# Reshaping a minibinder for a bacterial ferredoxin

The target is a bacterial ferredoxin: MSRLASVPQVYVITDPCVDVKDASCVEVCPVDCIHTSDDDRICYIDPTECTGCNLCLPACPVGAIFVDGGSPSAPAAWTEVNALWFRDPAAARARVDDLAR

The starting minibinder is: PPPPTPEEAARNRRDIAREVGRDMRRMIRQENLELSKRDKRELFTEFGSQNREILSAMRGPVPLRRLRRFKRIVLASFLAILLRLKAEILAQ

This is the structural model for those sequences.
């Protein structure tokens, strides 16, 4: 049976992560949906894989991680950037550069 | 005792989050389960749903004593969810 009460909330990495990239969130993610590369200034959460377990939130030393649609909510531009990376990393990097300007 | 500095608080939160992650993996191993991607999604979606407020509260400048209490609570919740999932898998 489908469990509607267990629909995950999606988490988003936002601008405080820029040029910090502590990456403790990567380490603690139990489904390994958080990724980055040496060419990237932030980590990114895959919104199609995120389970909403919330463990990455206390792990981040700069408080960069927010629920999409929460209070406070991740800014929409950062939600879009996290998702974009998993389709087009180069475009996501360019977008991070524009938002961090 | 004086409240933790921001750096101490961040370090304590990170350390507790790492311990929770480590303990959850240990509990899965101890139940001798090989979880599919779907099983992992169900497990951690339910964990997040049941513990969202507690895990969000750990983000702030919380004394280490309270972080340890939160850890105990979320791990007990995780074990209950894990054992329920195990029973469902074994009944297949």
């Amino acid at each position: 049976m489908s469990r509607l009460a267990s629909v995950p909330q999606v988490y988003v990495i936002t601008d405080p992560c820029v040029d910090v990239k502590d990456a403790s969130c990567v380490e603690v993610c139990p489904v390994d949906c958080i990724h980055t590369s040496d060419d990237d200034r932030i980590c990114y959460i895959d919104p199609t894989e995120c389970t909403g377990c919330n463990l990455c939130l206390p792990a981040c030393p700069v408080g960069a991680i927010f629920v999409d649609g929460g209070s406070p909510s991740a800014p929409a531009a950062w939600t879009e950037v996290n998702a974009l990376w998993f389709r087009d990393p180069a475009a996501a990097r360019a977008r991070v550069d524009d938002l961090a300007r | 005792p004086p409240p933790p500095t921001p750096e101490e608080a961040a370090r304590n939160r990170r350390d507790i989050a790492r311990e929770v992650g480590r303990d959850m993996r240990r509990m899965i191993r101890q139940e001798n389960l090989e979880l599919s991607k779907r099983d992992k999604r169900e497990l951690f979606t339910e964990f997040g749903s049941q513990n969202r407020e507690i895990l969000s509260a750990m983000r702030g400048p919380v004394p280490l004593r309270r972080l340890r209490r939160f850890k105990r609570i979320v791990l007990a919740s995780f074990l209950a969810i894990l054992l329920r999932l195990k029973a469902e898998i074994l009944a297949q």

All structures here are computed rather than measured, so read every effect on binding as a prediction.

## 1. F47L

Imagine a binder that differs from the starting design, our first reference, only by F47L. How would its affinity compare? It is predicted to be lower. Phe47, on the binder's second helix, rests against target Cys53, while leucine finds no lasting contact. The smaller side chain probably lacks the ring's reach, and Phe47 stays.

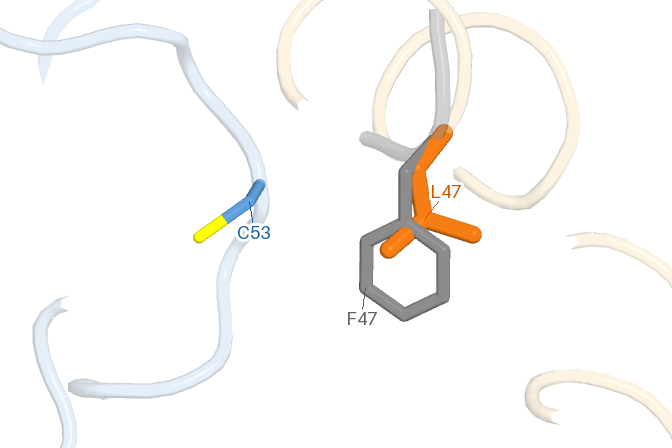
F47L beside target Cys53, with the old side chain gray, the new one orange and the target's residues blue. Each close-up shows one of several predicted models, with close polar atoms joined by dashes; the text follows the consensus of the predictions, so the two can differ.

## 2. F47M

Is the F47M variant worse at binding than the reference? Yes, it is predicted to be worse. Methionine reaches both Cys53 and Leu55 of the target, so reach alone is not enough. Taken with the leucine result, this suggests that a flat, rigid ring suits the site better than an aliphatic chain.

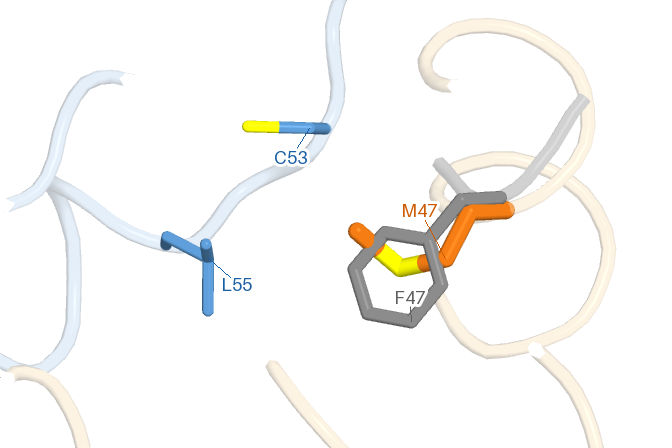
F47M with target Cys53 and Leu55.

## 3. M24E

Say we engineer M24E into the binder. Gain, loss, or no real change? A large predicted loss. Met24, on the first helix, only grazes target Leu55, yet with glutamate the binder cannot be placed reliably on the target. A charge may be costly beside that nonpolar residue, or may disturb the binder's own packing.

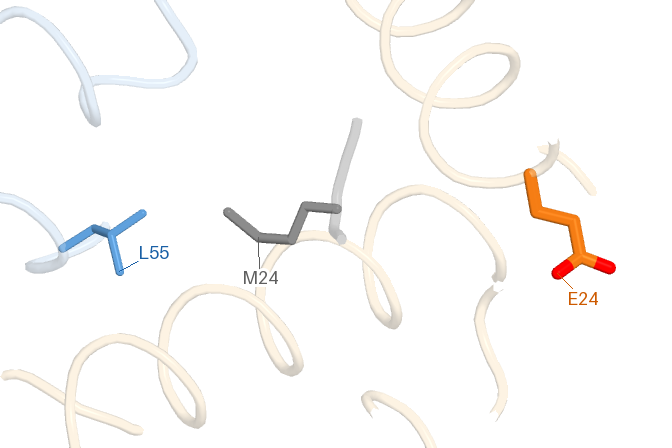
M24E near target Leu55, with the variant overlaid on the reference pose.

## 4. V20M

How would affinity compare if only V20M were changed? The computed affinity is roughly the same. Val20, on the first helix, sits against target Leu55, which methionine only brushes. Binder Phe47 now meets that leucine, and contacts shift elsewhere too, perhaps balancing out. The reference keeps valine.

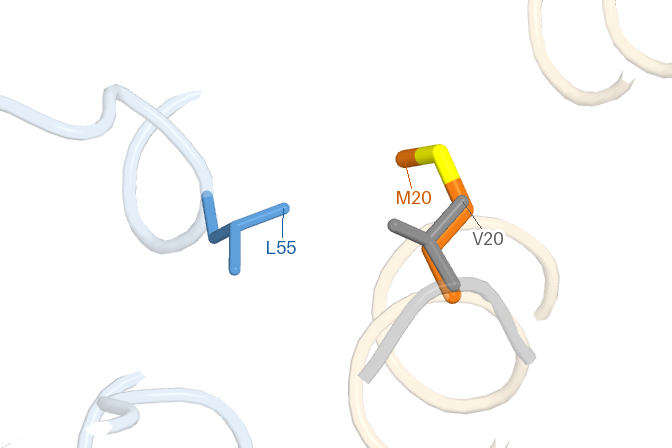
V20M beside target Leu55.

## 5. R41L

Does R41L bind worse than the reference? Yes, according to the prediction. Arg41, on the second helix, lies against target Glu49 and Thr51 and hydrogen-bonds to the Glu49 backbone. Leucine keeps only the Thr51 contact. The binder's hydrogen bonds to target Ser6 and Ile65 also disappear, so the cost may be spread across the interface.

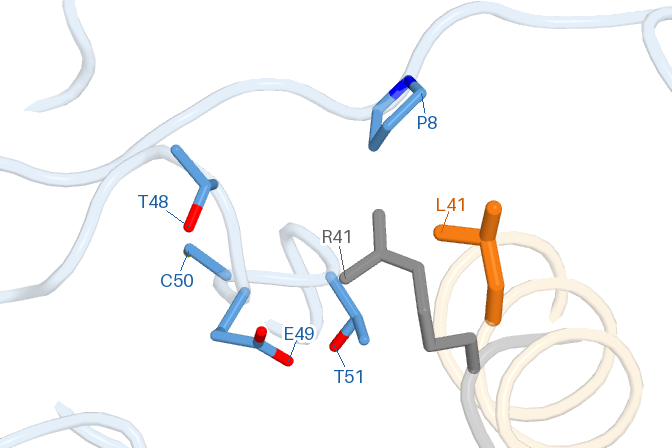
R41L among target Pro8, Thr48, Glu49, Cys50 and Thr51.

## 6. R18H

Suppose we introduce R18H. Does binding rise, fall or hold? No real change is predicted. Arg18, on the first helix, forms a salt bridge with target Glu27 and a hydrogen bond with Ser24. Histidine trades these for close contact with target Glu27 and Val28, apparently an even exchange. Arg18 stays.

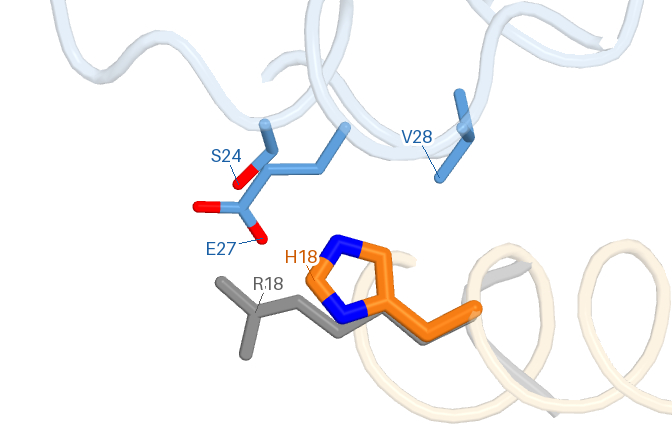
R18H with target Ser24, Glu27 and Val28.

## 7. M58D

Picture the reference with just M58D. Where would its affinity stand? Lower, by prediction. Met58, on the second helix, leans on target Pro58, whereas aspartate has no stable partner. Binder contacts with target Pro61 and Ser6 go too. A short, charged side chain is probably a poor match for proline's nonpolar ring.

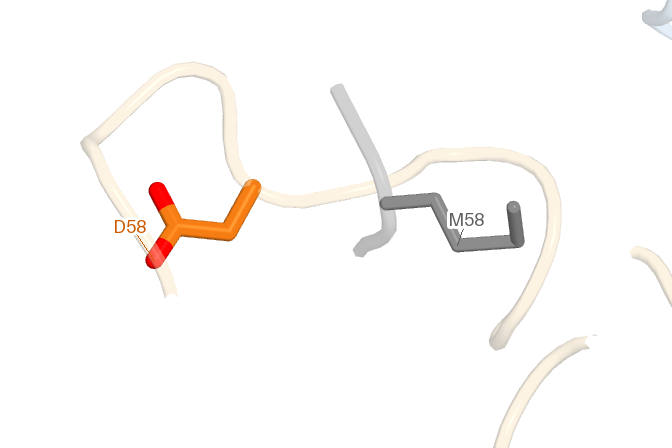
M58D, with the old binder overlaid on the new pose and no target residue near enough to draw.

## 8. R18T, R52S and S56L

Is a variant with R18T, R52S and S56L a weaker binder? Yes, it is modelled as weaker. Binder Arg18 gives up its bonds to target Ser24 and Glu27, Arg52 its hydrogen bonds to target Gln9 and Asn54, and Ser56 its own to Asn54. The replacements only skim the surface. Losing this polar network plausibly hurts, though no single replacement can be blamed.

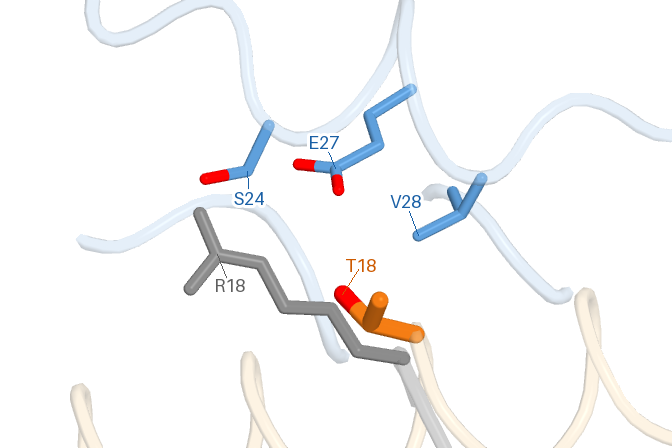
R18T with target Ser24, Glu27 and Val28.

## 9. K37R, G48W and L55E

Say we build K37R, G48W and L55E into the second helix. Gain, loss, or neither? A large computed loss. Arg37 keeps the salt bridge to target Glu49 and adds Thr48. Trp48 presses against target Cys53 and Asn54, and Glu55 hydrogen-bonds to the Asn54 that leucine rested on.

However, the binder shifts, and its first helix loses contacts with target Ser24, Pro58 and Pro61. A bulky tryptophan in place of glycine may wedge the surfaces apart, but its effect is not isolated.

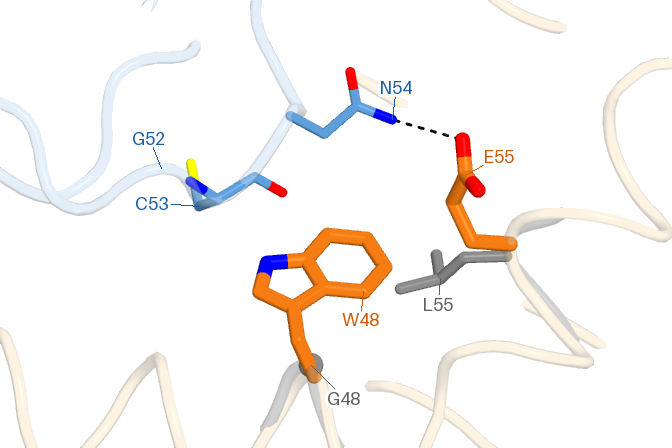
G48W and L55E near target Gly52, Cys53 and Asn54, with the old binder overlaid on the new pose.

## 10. K40G, F47W and L55I

Imagine K40G, F47W and L55I together. How would affinity compare? It is predicted to be far lower, and no dependable binding arrangement emerges. In the reference, binder Phe47 meets target Cys53, binder Leu55 meets target Asn54, and Lys40 has no regular partner. Glycine could loosen the second helix, or tryptophan could crowd the interface, but the cause is unresolved.

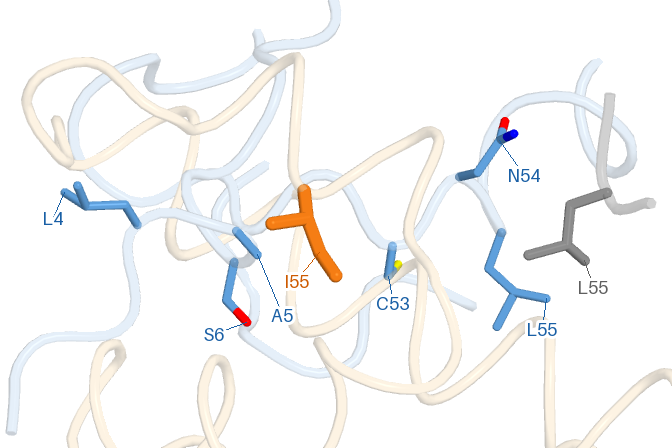
L55I overlaid on the reference pose, with target residues including Cys53, Asn54 and Leu55.

## 11. T45V

Is T45V worse at binding than the reference? No, the predictions are comparable. Thr45, on the second helix, lies along the target loop at Ser6, Val7 and Pro8. The similarly shaped valine touches Ser6, Pro8 and Thr51, suggesting that the hydroxyl is dispensable. The starting design remains the reference.

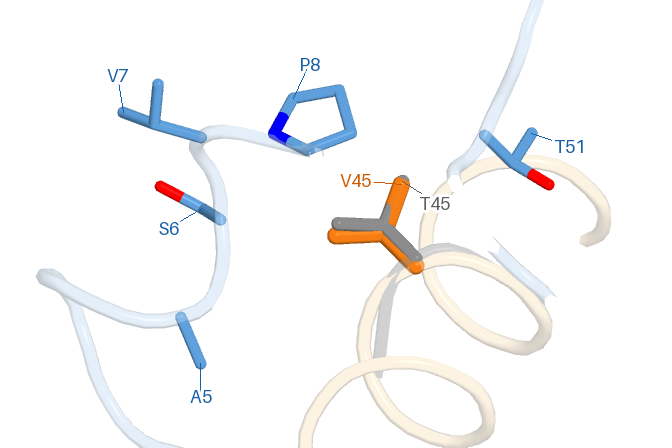
T45V with target Ala5, Ser6, Val7, Pro8 and Thr51.

## 12. F44Y

Suppose we make the replacement F44Y. Gain, loss, or no real change? A predicted gain. On the second helix, both rings sit against target Pro30 and Thr51, so the contacts do not explain the difference. Tyrosine's hydroxyl may suit the partly polar loop surface while preserving the aromatic fit. F44Y is carried forward.

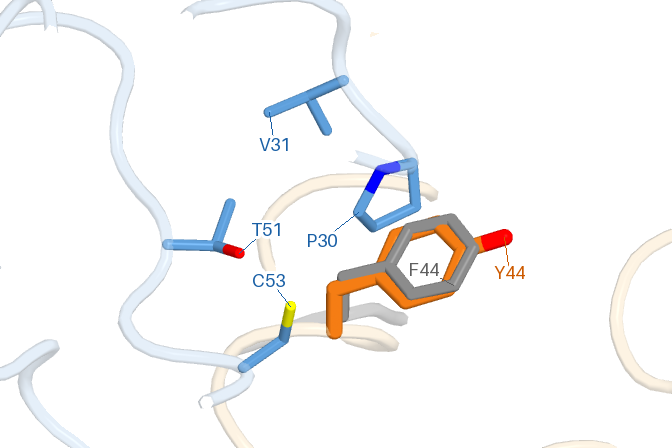
F44Y among target Pro30, Val31, Thr51 and Cys53.

## 13. G21L

What happens to affinity if the new reference acquires only G21L? The modelled affinity rises. Gly21, on the first helix, scarcely reaches target Leu55, whereas leucine settles against target Val28 and Pro30. Covering this nonpolar patch, and perhaps steadying the helix, seems to outweigh lost contacts with target Glu27, Ala59 and Gly63. Leu21 joins the reference.

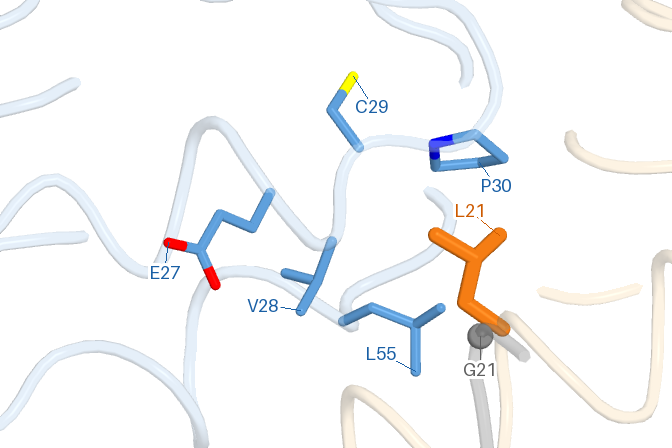
G21L with target Glu27, Val28, Cys29, Pro30 and Leu55.

## 14. V20I, L55F and S56E

Is the variant combining V20I, L55F and S56E worse at binding? No, it is predicted to be better. Where binder Leu55 met target Asn54, Phe55 spans Asn54, Leu55 and Pro58. Ile20 keeps valine's contact with target Leu55, which binder Leu21 now also reaches, and Glu56 remains peripheral, as serine was. Fuller burial of the target's leucine is a likely explanation, though the credit cannot be divided. All three replacements are kept.

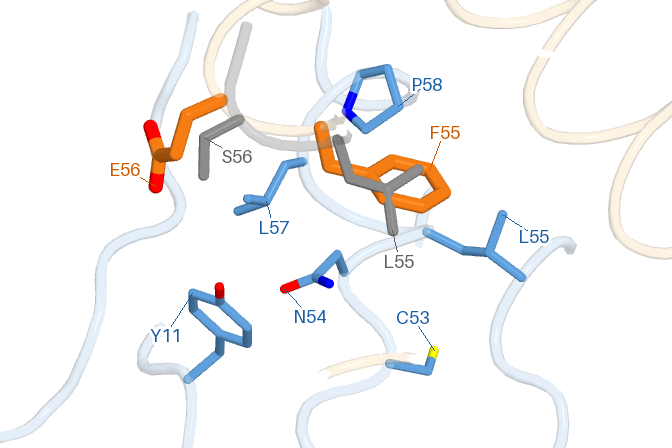
L55F and S56E with target residues including Tyr11, Asn54, Leu55, Leu57 and Pro58.

## 15. A17V, R25I and F55W

Say we add A17V, R25I and F55W. Does binding improve, decline or hold? It is expected to hold. Val17 firms up alanine's faint contacts with target Val28, Leu55 and Pro58, while Ile25 loses arginine's light touch on Cys29 and Pro30. Trp55 has the same partners as phenylalanine. The extra nonpolar bulk brings no evident net benefit, and the reference stands.

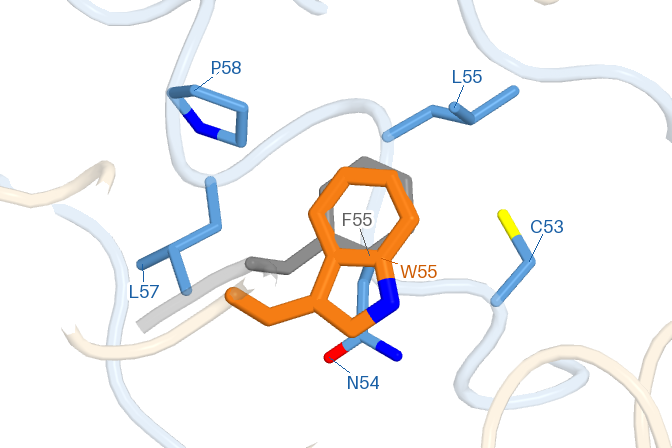
F55W with target Cys53, Asn54, Leu55, Leu57 and Pro58.

## 16. R14A, F55Y and R59Y

Consider a version with R14A, F55Y and R59Y. How would its affinity compare? It is computed to be lower. Binder position 14 swaps target Ser24 for Ala59. Tyr59 stays against target Leu57 and hydrogen-bonds to its backbone instead of Ile65's, while binder Arg41 loses a salt bridge to target Glu49. Tyr55 keeps phenylalanine's partners, though its hydroxyl may be awkward to bury. The cause cannot be pinned on one replacement.

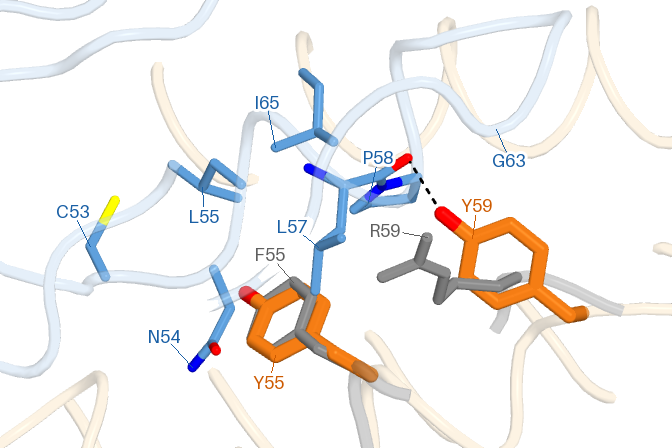
F55Y and R59Y with target residues including Asn54, Leu55, Leu57, Pro58 and Ile65.

## 17. T45S, A80P and E88L

Do T45S, A80P and E88L weaken binding? No, predicted binding is comparable. Ser45 keeps target Pro8 and hydrogen-bonds to Ser6, but lets go of Val7. On the third helix, Leu88 touches target Arg3 as glutamate did, and position 80 remains outside the interface. Proline can disrupt a helix, although no net penalty shows here. None of these is kept.

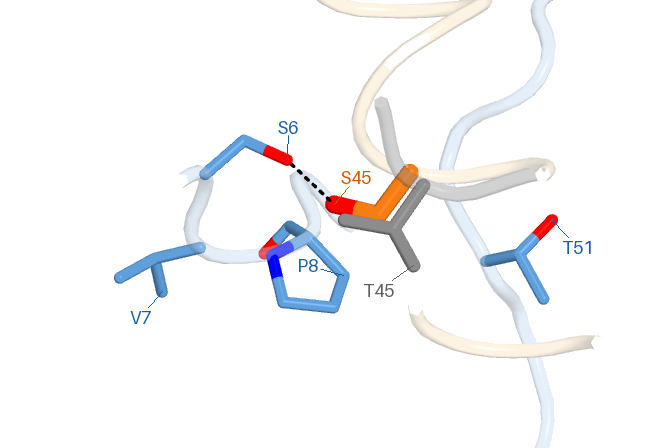
T45S with target Ser6, Val7, Pro8 and Thr51.

## 18. R41A, E46T and R59V

Suppose we combine R41A, E46T and R59V. Gain, loss, or neither? Neither, in the prediction. Ala41 drops the bonds to target Glu49, Thr46 leaves target Leu4 and Ser6, and Val59 retains target Leu57 without the hydrogen bond to Ile65. A new hydrogen bond from binder Thr45 to the target's Thr51 backbone may partly compensate. Given the earlier R41L result, arginine's value seems to depend on its replacement and surroundings. The reference is unchanged.

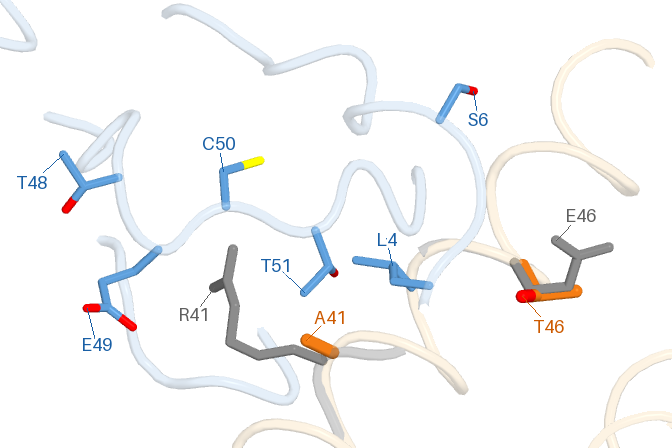
R41A and E46T with target residues including Leu4, Ser6, Glu49 and Thr51.

## 19. R59F

Imagine changing only R59F. How would affinity compare? It is predicted to be about the same. Phenylalanine cannot make arginine's hydrogen bond to the target's Ile65 backbone, but it keeps target Leu57 and adds Pro58. Nonpolar contact apparently stands in for the polar bond. Arg59 stays.

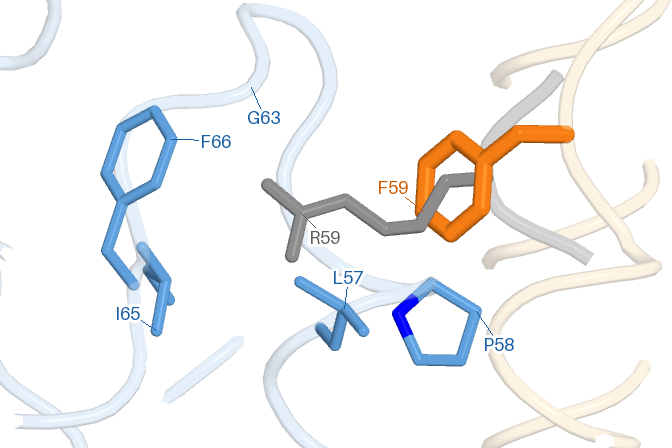
R59F with target Leu57, Pro58, Gly63, Ile65 and Phe66.

## What this ferredoxin wants from a binder

The best design overall is variant 14: PPPPTPEEAARNRRDIAREILRDMRRMIRQENLELSKRDKRELYTEFGSQNREIFEAMRGPVPLRRLRRFKRIVLASFLAILLRLKAEILAQ

It carries V20I, G21L, F44Y, L55F and S56E, has a confidently modelled interface, and is predicted to bind far better than the start.

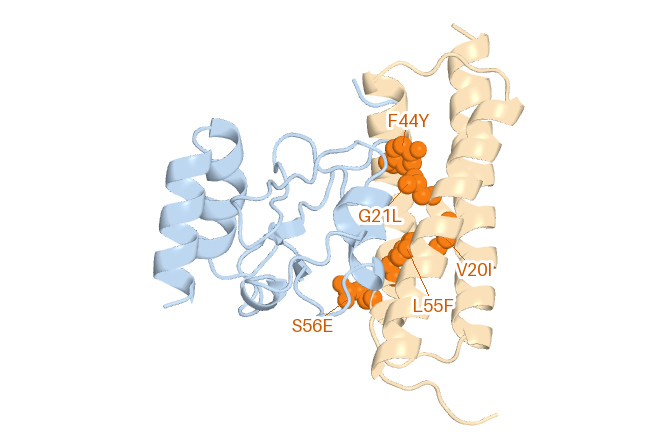
The final complex, with the target pale blue, the binder pale orange and side chains that differ from the start as orange spheres.

The predictions favor nonpolar coverage of the target's Val28, Pro30, Leu55 and Pro58. The binder's first helix supplies Ile20, Leu21 and Met24, and its second supplies Tyr44, Phe55 and Met58. Leucine at 21 and tyrosine at 44 each help as single replacements, while Ile20 and Phe55 are supported only as part of a group. Phenylalanine is the preferred residue among those tried at 47, although it is not a prominent contact in the final complex.

Around this core, binder Arg18 pairs with target Glu27, Lys37 and Arg41 with target Glu49, and Asp39 and Glu42 with target Arg3. Parts of the rim are forgiving: histidine at binder position 18, valine at 45 or phenylalanine at 59 leaves predicted binding about level.

The predictions argue against acidic residues at binder positions 24 and 58, leucine at 41, and stripping the polar contacts from 18, 52 and 56 together. Tryptophan at 47 or 48 also deserves caution, although each appears only alongside other replacements.